Side-chain substitutions at the interface of a minibinder and a folate-pathway enzyme

The starting design is an 86-residue minibinder that lays two helices and its N-terminal loop against 2-amino-4-hydroxy-6-hydroxymethyldihydropteridine diphosphokinase from Gammaproteobacteria. All structures and changes in binding described here are computed predictions, not laboratory measurements.

Target sequence: MHRVYVSLGSNINRFQHIGAALDALDERFSPLTISKVYDCQPIGFIGDNFLNLVVGFDSQLSVGEIMNVLHEIEDNNNRQRTGPKFGARTLDIDILLYDNLVGVIDGVTLPRGEIIENAFVLLPLTDIAGDKIHPELNVTYNSLWQSYNQTSQHLSEIEFIWQKRKIS

Starting design: GEYDLTPAEEINLRNQRRLIRLLREFGKVKGGELSPKDYEEFVVFFLKKMREAFEKIPPEDARDMTEEELKRFIEEVWEEFLRRIQ

Modelled complex:
Amino acid sequence: MHRVYVSLGSNINRFQHIGAALDALDERFSPLTISKVYDCQPIGFIGDNFLNLVVGFDSQLSVGEIMNVLHEIEDNNNRQRTGPKFGARTLDIDILLYDNLVGVIDGVTLPRGEIIENAFVLLPLTDIAGDKIHPELNVTYNSLWQSYNQTSQHLSEIEFIWQKRKIS
Amino acid sequence: GEYDLTPAEEINLRNQRRLIRLLREFGKVKGGELSPKDYEEFVVFFLKKMREAFEKIPPEDARDMTEEELKRFIEEVWEEFLRRIQ
Repeated sequence: MHRVYVSLGSNINRFQHIGAALDALDERFSPLTISKVYDCQPIGFIGDNFLNLVVGFDSQLSVGEIMNVLHEIEDNNNRQRTGPKFGARTLDIDILLYDNLVGVIDGVTLPRGEIIENAFVLLPLTDIAGDKIHPELNVTYNSLWQSYNQTSQHLSEIEFIWQKRKIS
Repeated sequence: GEYDLTPAEEINLRNQRRLIRLLREFGKVKGGELSPKDYEEFVVFFLKKMREAFEKIPPEDARDMTEEELKRFIEEVWEEFLRRIQ
């Protein structure tokens, strides 16, 4: 079994698409560890706010096999992969961590750079993995969060109901 | 998820990723000069300084930095950190 963390993001029908993503992940990878859900201002364009969260699970699948499952989930939520890079996102799911692997594995860069680069990835990761160590930097994710100016990140926790229960 | 980045933002992120890789190698050589706790504090301090530095670069000035420039940045932040913990 391998420990996997993924990020989820959506800014179109975002509650519907995040709910559908959680359903699909739960069907394949149960049980899920689910972070709080955050309402986030978009970066690099003008548009609707995102919902962002992180999900952890165990799997026997390889990095490449997990990537294929995540792409299938995105496709079932009408993600367009060939249009302009700018604009709305129905659903993005990305692998953040796979055990303590460092490098390019099955075409996936691990640990994912956005963990260090983007507060909307790091903050939800700390909710469920804050005491874990970044395998490249050898510091905890809670300590990494201290490197941010936390008040300037434009993130707020938002209520989210999934399968009739409050997860955030 | 992927956010849309300008060319300048992509260059700056690429430089920051390169810095993080060089910081790992720096830690192998210099990390033992500090306690594990102090080295963890250095890494946090470094990342904050890195973000501040790249945020200040005007978009028209974004460029791929040389390895020597990146290494000098690490060394300057290291020396600043050492002064602060005296």

In the binder's loop, Tyr3 rests against target Ile43, Phe45, Phe50 and Phe120. On its first helix, Leu13 meets target Glu117, Arg17 forms salt bridges with target Glu114 and Glu117, Ile20 covers target Ile116 and Leu137, and Arg24 lies against target Glu136. On its second helix, Glu40, Val43 and Val44 line a target surface formed by Val139, Ser143, Gln146 and Ser147, with Glu40 hydrogen-bonded to Ser143. Binder Arg51 lies against target Tyr148 and hydrogen-bonds to the backbone of target Ile116 and the backbone and side chain of target Ser147. This design is the first baseline, the best variant so far against which each step is judged.

Step 1. The substitution set R24K/E40F is predicted to underperform the baseline by a wide margin. No reliable placement of the binder emerges, so its new contacts are unknown. Phenylalanine cannot make the hydrogen bond from binder Glu40 to target Ser143, a plausible cost, although the two substitutions cannot be separated here.

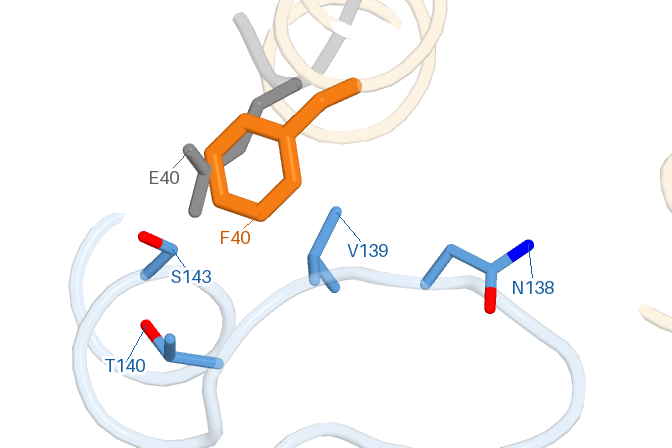
E40F is shown near target Val139 and Ser143, with the old side chain gray, the new one orange and target residues blue. Throughout, dashed lines are the polar contacts of just the one model drawn; the text goes by what most predictions agree on, which may be fewer bonds.

Step 2. The binder with D4L/V44N/R51W should bind about as avidly as the baseline. In a shifted pose, binder Trp51 lies against target Ser147 and Tyr148 without the arginine's hydrogen bonds. Binder Leu4 reaches target Phe45, and binder Asn44 hydrogen-bonds to target Ser143, gains that may offset the loss.

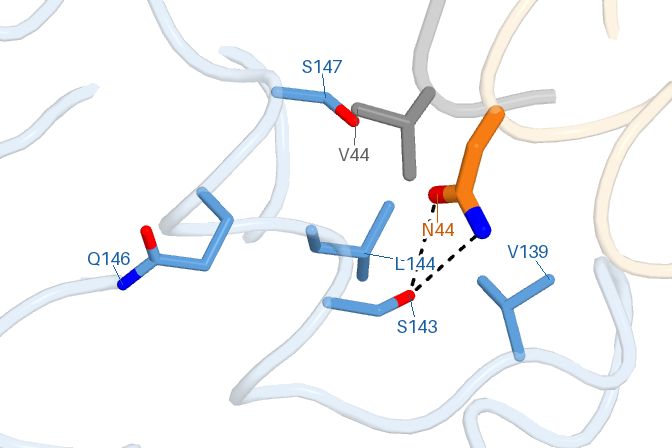
V44N is shown beside target Ser143, Gln146 and Ser147.

Step 3. According to the prediction, the D4F/K48Q/R51Y variant binds worse than the baseline. Binder Phe4 settles against target Gly44, Phe45 and Phe86, and binder Gln48 meets target Ser147. Binder Tyr51 keeps the hydrogen bond to the target's Ile116 backbone but loses those to Ser147, which may outweigh the added packing.

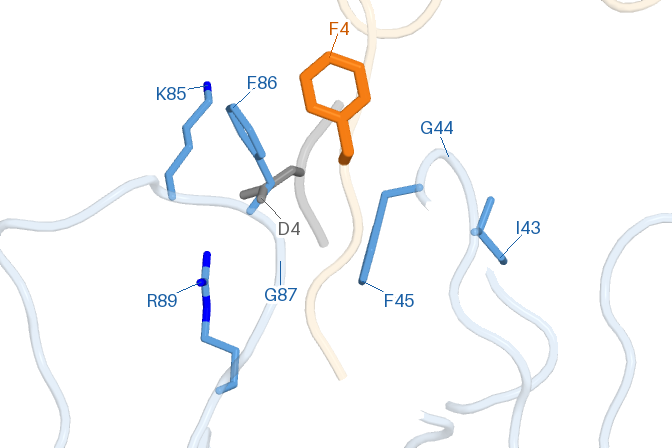
D4F appears with target Ile43, Gly44, Phe45 and Phe86.

Step 4. If the binder acquires L5W/E40S, the complex is expected to be less stable. Binder Trp5 gains contact with target Ile43, but binder Ser40 only grazes target Asn138 and Val139. Serine is probably too short to reach target Ser143, though the tryptophan may also contribute to the decline.

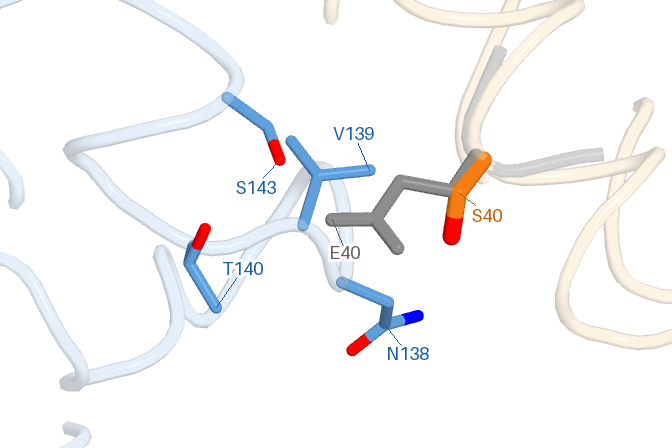
E40S is drawn with target Asn138, Val139 and Ser143.

Step 5. As modelled, Y3W/R17A/L47Y leaves the binder about as sticky toward the target as before. The pose shifts, binder Trp3 leaves the hydrophobic patch that tyrosine occupied, and binder Ala17 cannot form salt bridges. In possible compensation, binder Tyr47 fits against target Ile116 and Leu144 and hydrogen-bonds to the former's backbone, while binder Gln16 bonds to target Glu117.

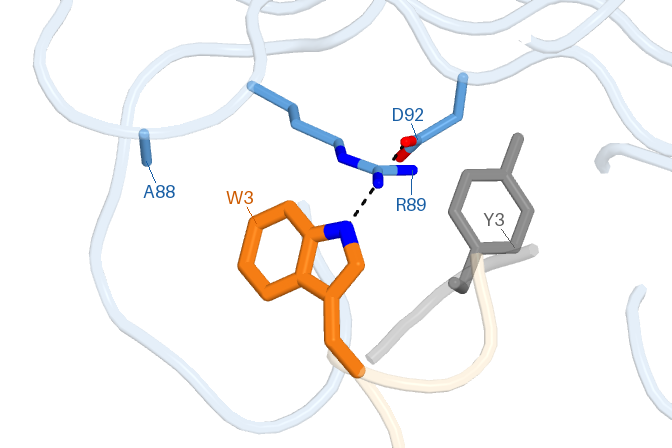
Y3W is shown near target Arg89 and Asp92, with the old binder laid onto the new pose.

Step 6. The set E10Q/I20R/V44T falls far below the baseline in predicted binding. The bound arrangement is too uncertain to interpret. Binder Ile20 normally covers target Ile116 and Leu137, a nonpolar surface likely to suit arginine poorly, but the other substitutions may share responsibility.

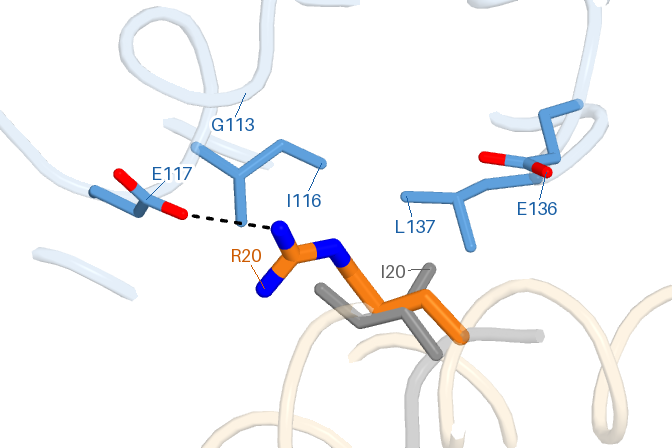
I20R appears among target Ile116, Glu117, Glu136 and Leu137.

Step 7. With E40D/K48M, the binder should bind less avidly than the baseline. The pose moves, and binder Met48 comes against target Ser147. Binder Asp40 still touches target Val139 but loses the hydrogen bond to target Ser143, as might follow from a side chain one methylene shorter.

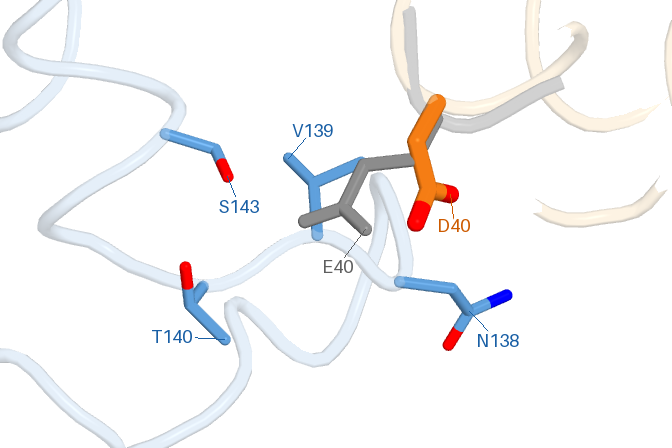
E40D is shown with target Val139, Thr140 and Ser143.

Step 8. The prediction has E40D alone also binding worse than the baseline. No dependable pose is available to explain why. Since aspartate preserves the charge, the isolated substitution suggests that the reach of binder Glu40 matters, in agreement with steps 4 and 7.

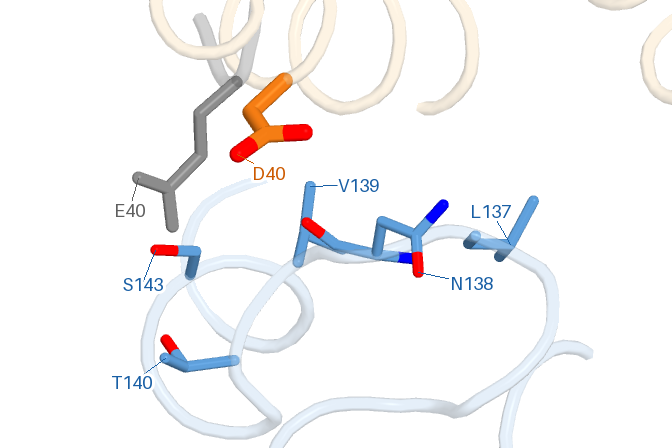
E40D is drawn beside target Leu137, Asn138, Val139 and Ser143.

Step 9. Once the binder acquires G1M/D4E, the complex is expected to be more stable, and this variant becomes the baseline. Binder Glu4 lies against target Phe45 and forms a backbone-to-backbone hydrogen bond with target Ile43, while binder Met1 makes only glancing contacts. The unchanged binder Glu2 now meets target Phe50 and Phe120 and hydrogen-bonds to target Asn52, so the benefit may involve reseating the whole loop.

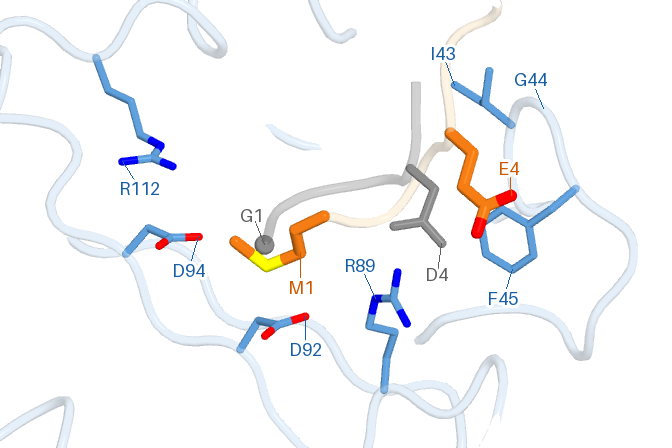
D4E and G1M are shown with target Ile43, Phe45, Arg89 and Asp92.

Step 10. In the computed complex, the reversal E4D makes the binder neither appreciably more nor less sticky. Binder Asp4 loses the backbone bond to target Ile43, and binder Glu2 loses its new contacts. Those interactions therefore seem dispensable, which points to binder Met1, here against target Phe120, as the likelier source of the preceding gain. The baseline retains Glu4.

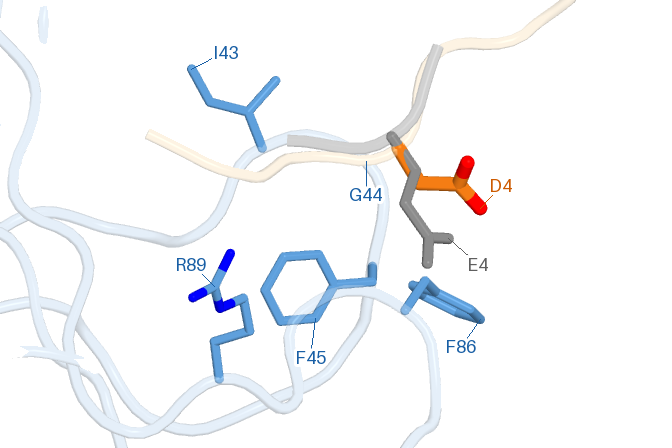
E4D appears beside target Ile43, Gly44 and Phe45.

Step 11. The set L13R/R17N/R51F is predicted to underperform the baseline severely. In an altered pose, binder Arg13 forms salt bridges with target Glu114 and Glu117, while binder Asn17 all but disengages. Binder Phe51 touches target Ile116 but offers no side-chain hydrogen bonds. Their loss may be important, although it is not isolated here.

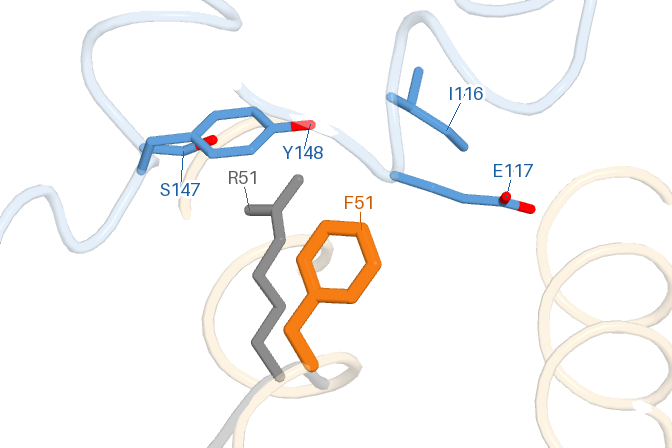
R51F is shown with target Ile116, Ser147 and Tyr148.

Step 12. The binder carrying M1G/E2R/G27L should bind more avidly than the baseline, and all three substitutions are carried forward. Binder Arg2 lies along target Arg89 and forms a salt bridge with target Asp92, which glutamate could not do. Binder Leu27 only brushes target Leu137, but binder Tyr39 gains a hydrogen bond to that residue's backbone. Either region could account for the improvement.

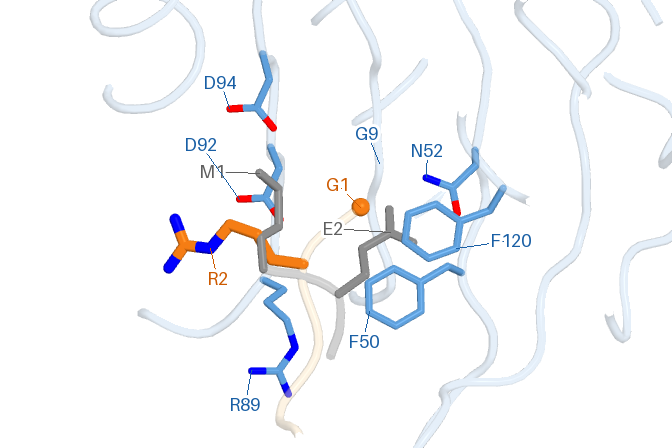
E2R and M1G are drawn with target Asn52, Arg89, Asp92 and Phe120.

Step 13. According to the prediction, the R51W variant binds far worse than the baseline. Binder Trp51 rests on target Ile116, giving up the hydrogen bonds to that residue's backbone and to target Ser147, along with the contact with target Tyr148. Arginine's long, hydrogen-donating side chain appears well suited to these acceptors. The tolerance of tryptophan in step 2 may reflect its different pose and accompanying substitutions.

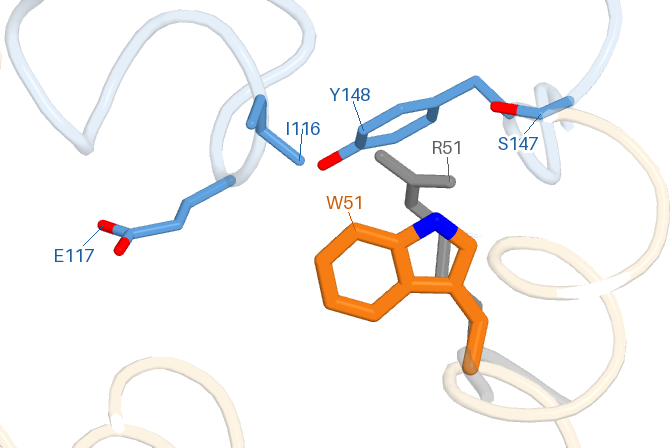
R51W appears among target Ile116, Glu117, Ser147 and Tyr148.

Step 14. Should the binder acquire E40D/R51A, the complex is predicted to be much less stable. Binder Asp40 no longer reaches target Ser143, and binder Ala51 has no persistent partner. Shortening both side chains removes polar anchors from the second helix, which probably explains the size of the loss.

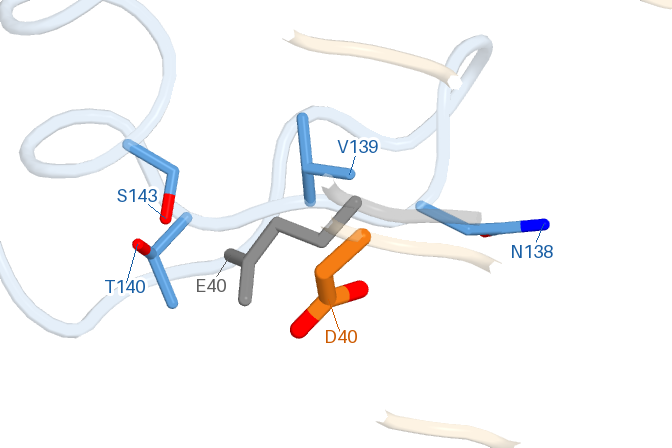
E40D is shown near target Asn138, Val139 and Ser143.

Step 15. As modelled, R24V renders the binder stickier toward the target, and it enters the baseline. Binder Val24 stays against target Glu136 but lacks the salt bridge that arginine makes in the preceding baseline. Elsewhere, binder Arg51 gains a hydrogen bond to target Tyr148. The local contacts do not explain the gain, though a smaller side chain may let the helices settle better.

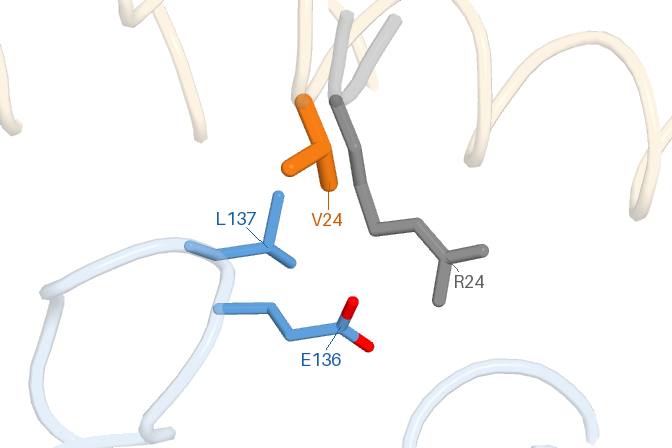
R24V is drawn beside target Glu136 and Leu137.

Step 16. The set G1M/K48Y is predicted roughly to match the baseline. Binder Met1 exchanges glycine's backbone hydrogen bond to target Asn52 for contact with target Phe120. Binder Tyr48 lies against target Ser147 just as lysine does, so the ring finds no new partner. Neither substitution is kept.

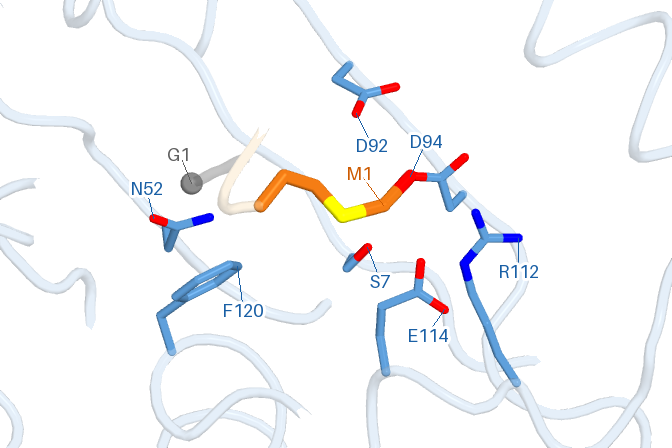
G1M is shown with target Asn52, Asp94 and Phe120.

Step 17. The binder with L13M/L23R/K48Y should bind far less avidly than the baseline. Its position on the target cannot be assigned with confidence. Because K48Y is tolerated in step 16, suspicion falls on the other substitutions, particularly L23R, which puts a charge near the nonpolar target Leu137.

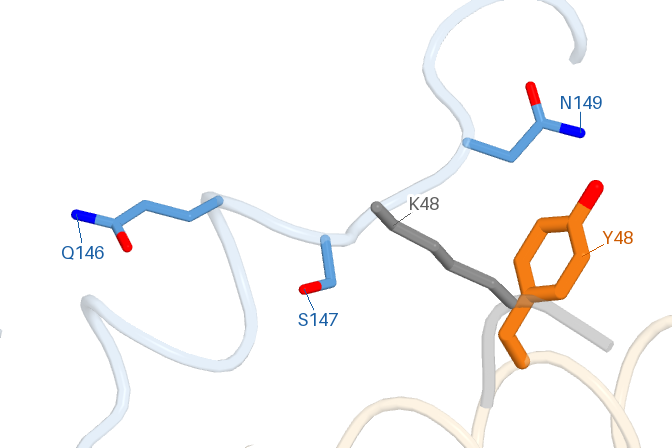
K48Y appears beside target Gln146, Ser147 and Asn149.

Step 18. The G1M/E41R variant is predicted to bind much as the baseline does, and is not retained. Binder Met1 nestles against target Phe50, Asn52 and Phe120, and its backbone bonds to target Asp94 instead of Asn52. Binder Arg41, like the glutamate it replaces, makes no lasting contact. The extra packing at the terminus brings no evident advantage.

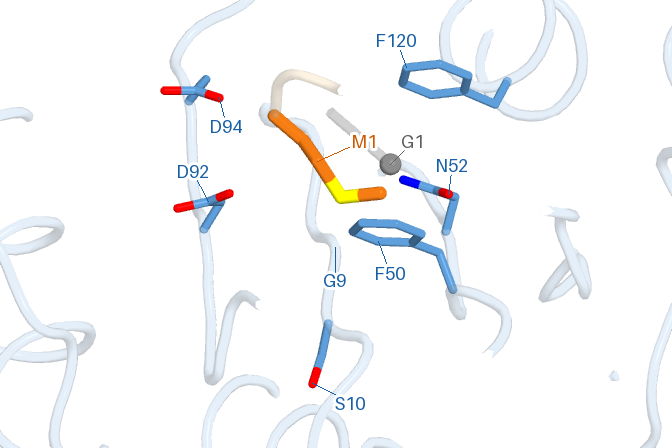
G1M is shown among target Phe50, Asn52, Asp94 and Phe120, with the old binder superposed on the new pose.

The best design overall is that of step 15, which differs from the start by E2R/D4E/R24V/G27L. It is predicted to bind far better than the starting design, and its interface is modelled with confidence.

Final design: GRYELTPAEEINLRNQRRLIRLLVEFLKVKGGELSPKDYEEFVVFFLKKMREAFEKIPPEDARDMTEEELKRFIEEVWEEFLRRIQ

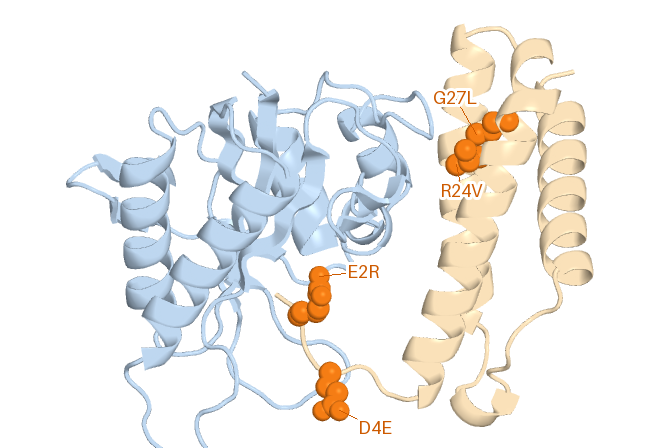
The whole final complex is shown with the target pale blue, the binder pale orange and the side chains that differ from the start as orange spheres.

For this target, the predictions favor a second helix anchored by long polar side chains. Binder position 40 is best served by glutamate, which reaches target Ser143, and position 51 by arginine, which hydrogen-bonds to the target's Ile116 backbone, Ser147 and Tyr148. Around these anchors, binder Ile20, Val43, Val44 and Leu47 supply nonpolar packing over target Ile116, Leu137, Val139 and the helix bearing Ser143, while binder Tyr39 bonds to the target's Leu137 backbone. At binder position 24, compact valine is preferred to arginine.

The favored design also seats binder Tyr3 against target Pro42, Ile43, Phe45 and Phe50, and meets the target's acidic residues with arginines: binder Arg2 pairs with Asp94 and Glu114 in the final model, despite the nearby target Arg112, Arg17 with Glu117, and Arg21 with Glu136. None of these binder residues is varied alone, so their individual worth is less certain.

The predictions argue against shortening binder Glu40 or removing the hydrogen bonds of Arg51 without compensation, and more tentatively against placing charge at binder positions 20 and 23. Added hydrophobic bulk at binder positions 1, 4, 5 and 48 can make new contacts, but brings no consistent gain in predicted binding.